Side-chain replacements in a minibinder against peptidase M52

The starting design was a 78-residue minibinder that laid three strands and a helix against a largely helical patch of peptidase M52 from Mycobacteriaceae. However reasonable they look, the structures and binding effects described here were computed, not measured.

Target sequence: MTPRVVVIGLGNAYRRDDGVGLAVADEVARTAPPDVGVHAGVRDSSQLLDLWVGAEAAILVDATVGPLGEPGRIRRITPDAVATTRTTSSHGLDVAAALALGETLRRNPSRVVLYTVDVADCGYGIGLTSDVAATVPAVAAAVIAEARAATAAPCGTARHPR

Starting binder sequence: MFKGEKLIMEIEFEYYTLYAYKYENKKKIRKTFLIEDKKGKILVVKVTYKKGDKKEEEYLEKAWEQIKEIIEEIKKEQ

From the binder's strands, Met9, Ile11, Leu18 and Phe33 covered the target's Ala97, Ala100, Leu101, Thr104 and Leu105, while Lys31 hydrogen-bonded to the Thr104 backbone. On the binder's helix, Leu60 lay against target Leu105 and Arg106, and Trp64 sat among target Ser46, Leu49, Leu101, Leu105 and Arg107, with a hydrogen bond to Asp50. Around them, binder Glu56, Glu61, Lys68 and Lys75 formed salt bridges with target Arg106, Arg107, Asp50 and Asp44, respectively. Each step altered the parent sequence, meaning the best binder up to that point, and was compared with it.

The first step, M9A, was predicted to improve binding. The methionine on the first strand had rested against target Ala100 and Leu101, which alanine only grazed. Less contact does not by itself explain a gain, though a long side chain may have crowded the target helix. Ala9 was kept.

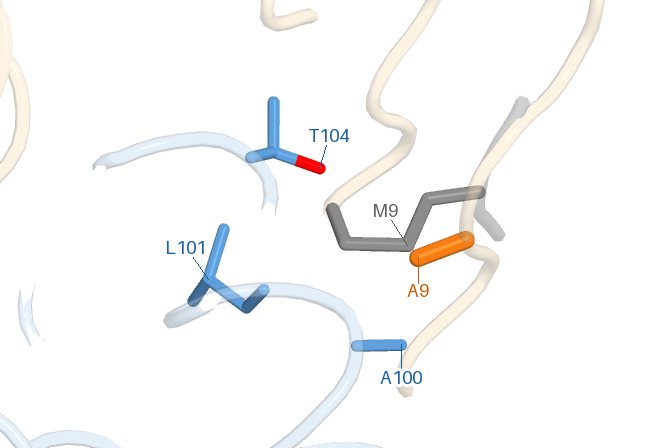
M9A beside target Ala100, Leu101 and Thr104, with the old side chain in gray, the new one in orange and target residues in blue. The close-ups each come from a single predicted structure, whose polar contacts are dashed; the discussion ignores those that don't recur across predictions.

With K28R/W64Y/Q66R, predicted binding was far weaker. The model could not place this variant reliably. Binder Lys28 and Gln66 had made no lasting contact, so suspicion fell on the loss of Trp64 and its hydrogen bond to target Asp50, although the step did not isolate it.

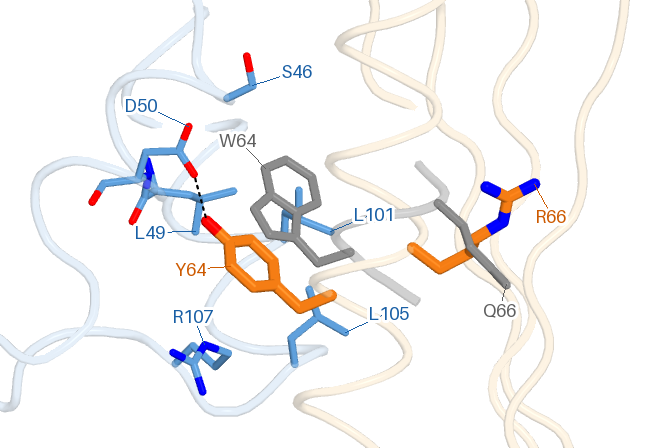
W64Y and Q66R, with target Ser46, Leu49, Asp50, Leu101, Leu105 and Arg107.

F13A/K46D/W64R scored far below the parent sequence, again without a dependable pose. Binder Phe13 had touched target Asp44, Ser45 and Ser46, whereas binder Lys46 had no steady partner. Arginine at position 64 would bring a positive charge near the target's leucines and Arg107, a plausible but unproven cause.

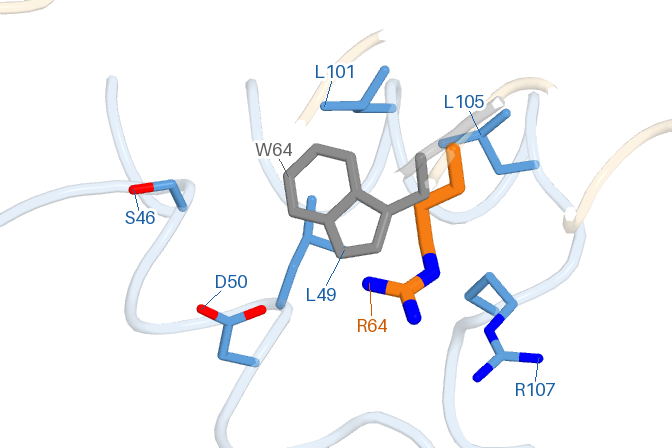
W64R among target Ser46, Leu49, Asp50, Leu101, Leu105 and Arg107.

E61D was predicted to boost binding. Glutamate had paired with target Arg107, while the shorter aspartate bridged both Arg107 and Arg159, and binder Ile8 gained contact with target Thr104. The same charge, held closer to the helix, apparently suited this basic patch better. Asp61 entered the parent sequence.

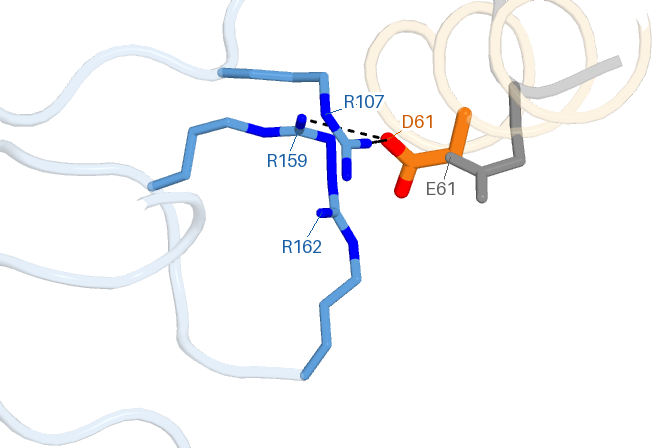
E61D with target Arg107, Arg159 and Arg162.

The K31R/D61I variant was much less likely to bind, by the model, and its position on the target was uncertain. Isoleucine could not replace the salt bridges of Asp61, and arginine might not have reproduced the bond from Lys31 to the backbone of target Thr104. Either replacement could have been responsible.

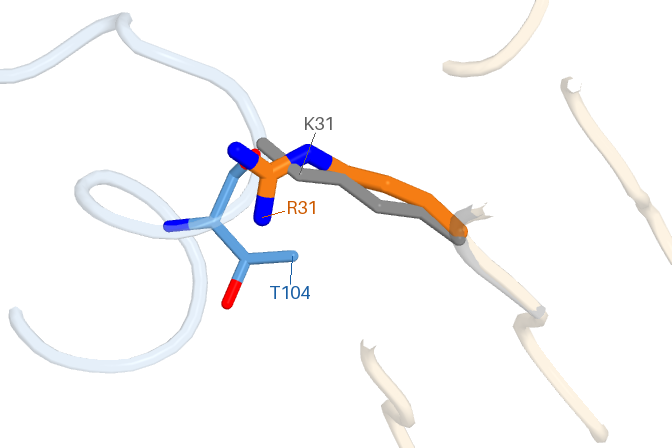
K31R near target Thr104, with the variant laid onto the earlier design's pose.

L60H/D61H was predicted to impair binding severely. His60 still lay against target Leu105 and Arg106, but His61 offered only a hydrogen bond to Arg107 in place of the salt bridges. Binder Glu57 also lost its pairing with Arg106. New contacts from binder Ala20 and Ile67 to target Thor104 and Leu105 seemingly did not compensate.

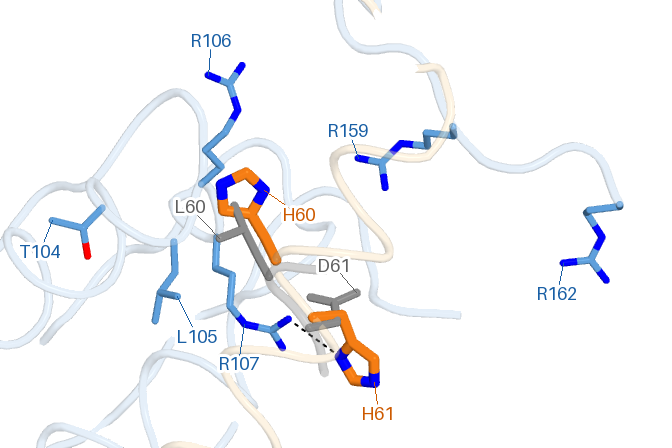
L60H and D61H with target Thr104, Leu105, Arg106, Arg107, Arg159 and Arg162.

E65K scored below the parent sequence. Neither side chain held a steady contact with the target, so the contacts left this unexplained. Reversing a charge on the helix that faced the target's arginines may have mattered at longer range.

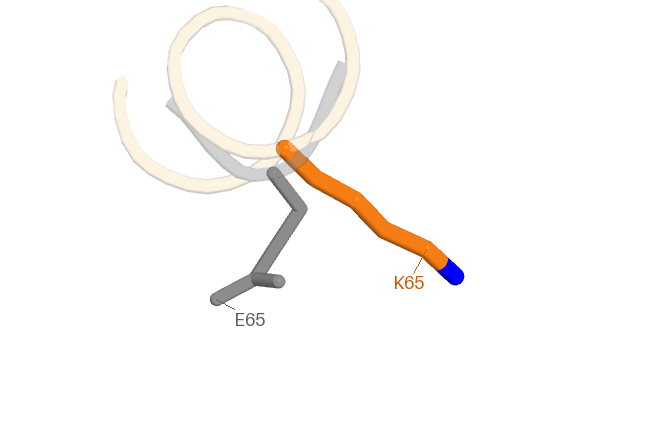
E65K, with no target residue close enough to be drawn.

W64F alone made predicted binding much weaker, and no reliable complex emerged. Phenylalanine is aromatic, but it is smaller than tryptophan and lacks the ring NH that bonded to target Asp50. Losing Trp64 could therefore have been enough to account for the earlier tyrosine and arginine results.

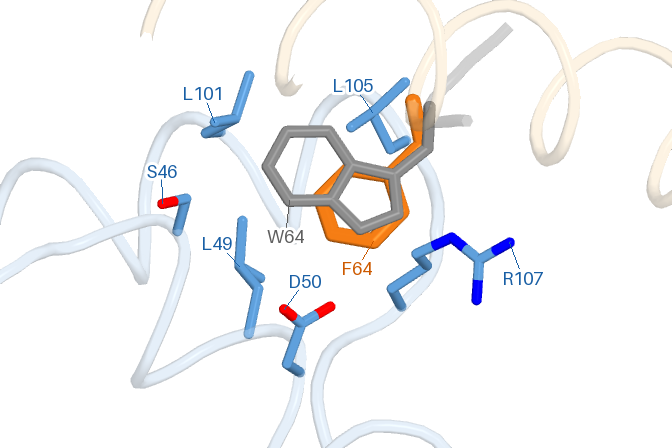
W64F with target Ser46, Leu49, Asp50, Leu101, Leu105 and Arg107.

I11V left predicted binding about the same. Valine kept the contact with target Ala97 and gave up the one with Leu101, which suggested that isoleucine's extra carbon contributed little. The parent sequence retained Ile11.

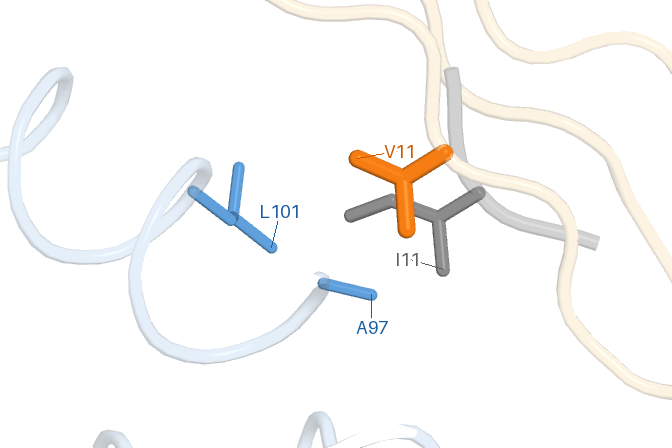
I11V beside target Ala97 and Leu101.

E56I scored roughly level with the parent sequence. Glutamate had leaned on target Arg106 and formed a salt bridge with it, while isoleucine hardly reached it, and binder Lys68 also lost its packing against target Asp50. The bridge from position 56 thus seemed dispensable, but the replacement was not adopted.

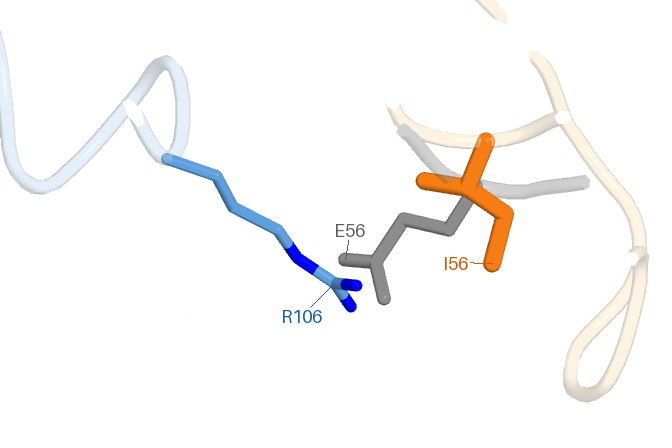
E56I beside target Arg106.

I11V/D61Q was predicted to diminish binding sharply, leaving no trustworthy pose. Since I11V had been neutral alone, D61Q was the likelier cause. Glutamine can form hydrogen bonds but carries no charge to pair with target Arg107 and Arg159, a lack it shared with the isoleucine and histidine tried there.

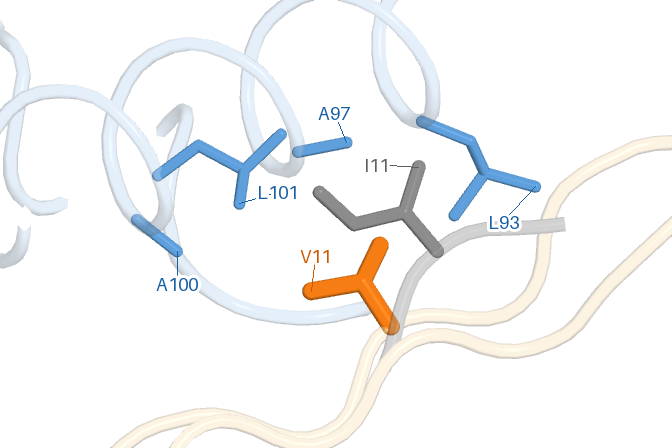
I11V with target Leu93, Ala97, Ala100 and Leu101.

With W64I, the binder was far less likely to bind, by the model, which found no convincing placement for it. A compact, branched side chain presumably could not span target Leu49, Leu105 and Arg107, and it had no donor for Asp50. Hydrophobicity alone appeared insufficient here.

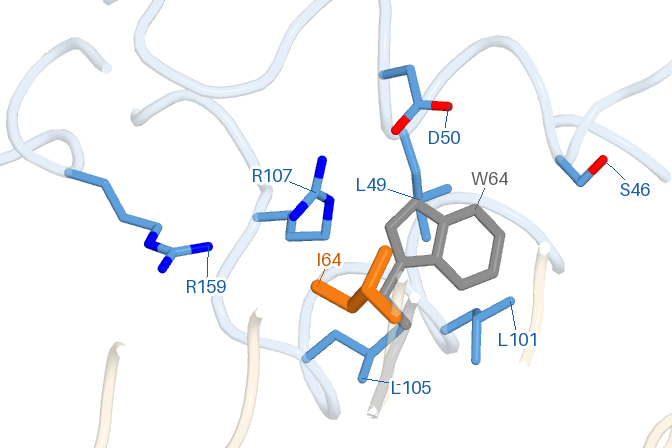
W64I laid onto the earlier design's pose, with target residues including Leu49, Asp50, Leu105 and Arg107.

L60F scored far below the parent sequence. The ring met target Leu105 and Arg106 as leucine had, and binder Phe13, Ala20 and Ile67 gained contacts. However, binder Glu57 lost its salt bridge to Arg106, and Trp64 came away from target Arg107. The His60 variant had shown some of the same shifts, suggesting that a ring here disturbed the neighboring fit.

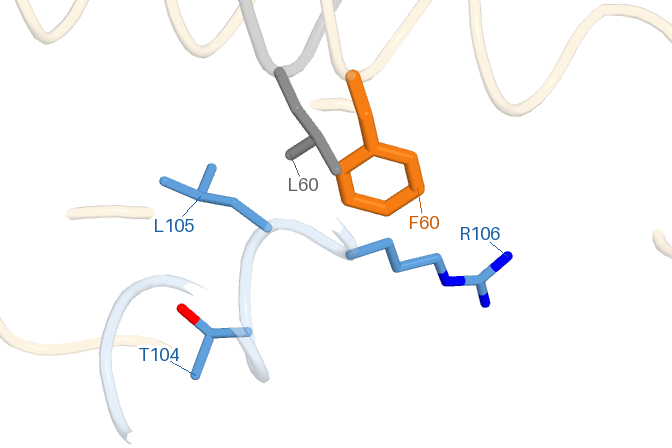
L60F with target Thr104, Leu105 and Arg106.

Predicted binding was stronger with E10Q/F13S. On the first strand, Gln10 just brushed target Ala97, where glutamate had made no steady contact. Phe13 had rested on target Ser46, whereas Ser13 only skimmed Asp44. Meanwhile binder Tyr16, on the next strand, settled against target Asp44 and hydrogen-bonded to both it and Ser46. Removing the phenyl ring may have made room for the tyrosine, though neither replacement was tested alone. Both were carried forward.

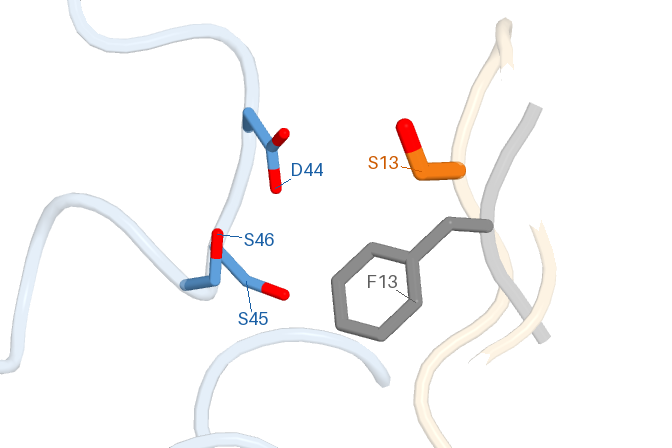
F13S with target Asp44, Ser45 and Ser46.

K55D/E57L/K75Y scored above the new parent sequence. Loop position 55 had no steady contact before or after. Leu57 lay along target Arg106, giving up glutamate's salt bridges to Arg106 and Arg159. Tyr75 exchanged lysine's salt bridge with target Asp44 for a hydrogen bond and rested against Arg43. Binder Glu72 also paired with Arg43, and Trp64 added packing against target Asp50. Contact along the arginine side chains may have outweighed the lost charge pairs, but the credit could not be divided. All three were kept.

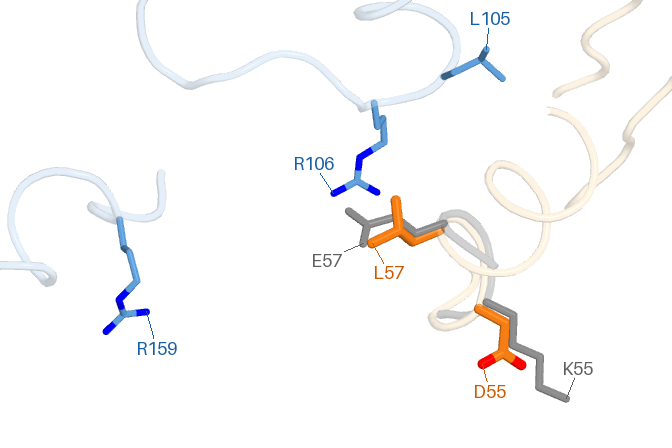
E57L and K55D, with target Leu105, Arg106 and Arg159.

F33P/E56K/Y75V was predicted to impair binding greatly, and the binder took a different pose. Phe33 had covered target Leu101, Thr104 and Leu105, but Pro33 met Ala141 instead. Lys56 left target Arg106 to graze Ser130 and Ala134, and Val75 lost the hold on Arg43 and Asp44. Proline tends to disrupt strands, lysine would repel arginine, and valine lacks tyrosine's hydroxyl, so each could have contributed.

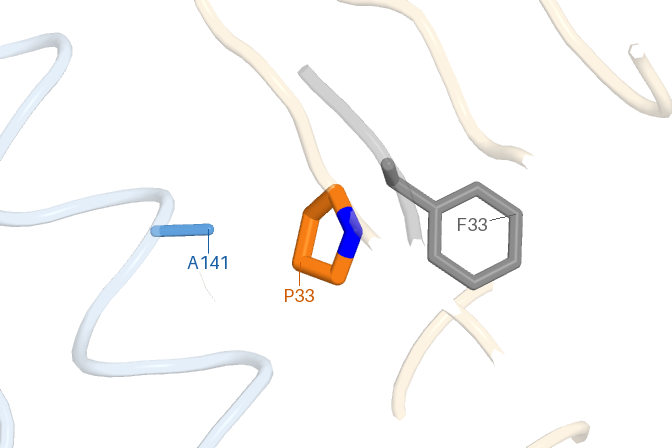
F33P near target Ala141, with the old binder laid onto the new pose.

The best design overall carried M9A/E10Q/F13S/K55D/E57L/E61D/K75Y. Its predicted binding was far stronger than that of the starting design, and its interface was modelled with confidence.

Final binder sequence: MFKGEKLIAQIESEYYTLYAYKYENKKKIRKTFLIEDKKGKILVVKVTYKKGDKDELEYLDKAWEQIKEIIEEIYKEQ

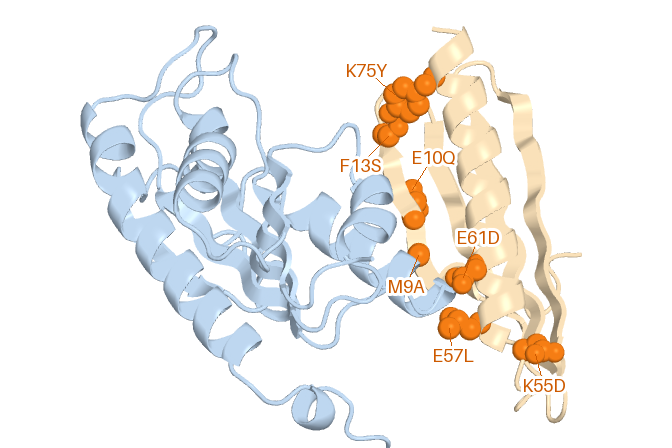
The final complex, with the target in pale blue, the binder in pale orange and side chains that differ from the start as orange spheres.

The predictions favored a binder that covered the target's Leu49, Leu101 and Leu105 with closely fitted hydrophobic side chains. Trp64 was the clearest requirement, combining broad packing with a hydrogen bond to target Asp50. Binder Leu60, Phe33 and Leu18 completed this core, with Ile8 and Lys31 holding target Thor104, though of these only Leu60 was tested alone. Facing the target helix, position 9 did better with a small side chain, and position 11 accepted isoleucine or valine.

Around the core, the predictions favored an acid at binder position 61, preferably aspartate, opposite target Arg107, while Lys68 remained paired with target Asp50. The target's Arg43, Asp44 and Ser46 were best served by binder Tyr16, Glu72 and Tyr75, with a small Ser13 nearby, an arrangement that arose from grouped replacements. Salt bridges from positions 56 and 57 each appeared negotiable. The changes to avoid, by the model, were replacing Trp64, putting a ring at position 60, removing the charge at 61 and placing lysine at 65, with proline in the third strand also suspect.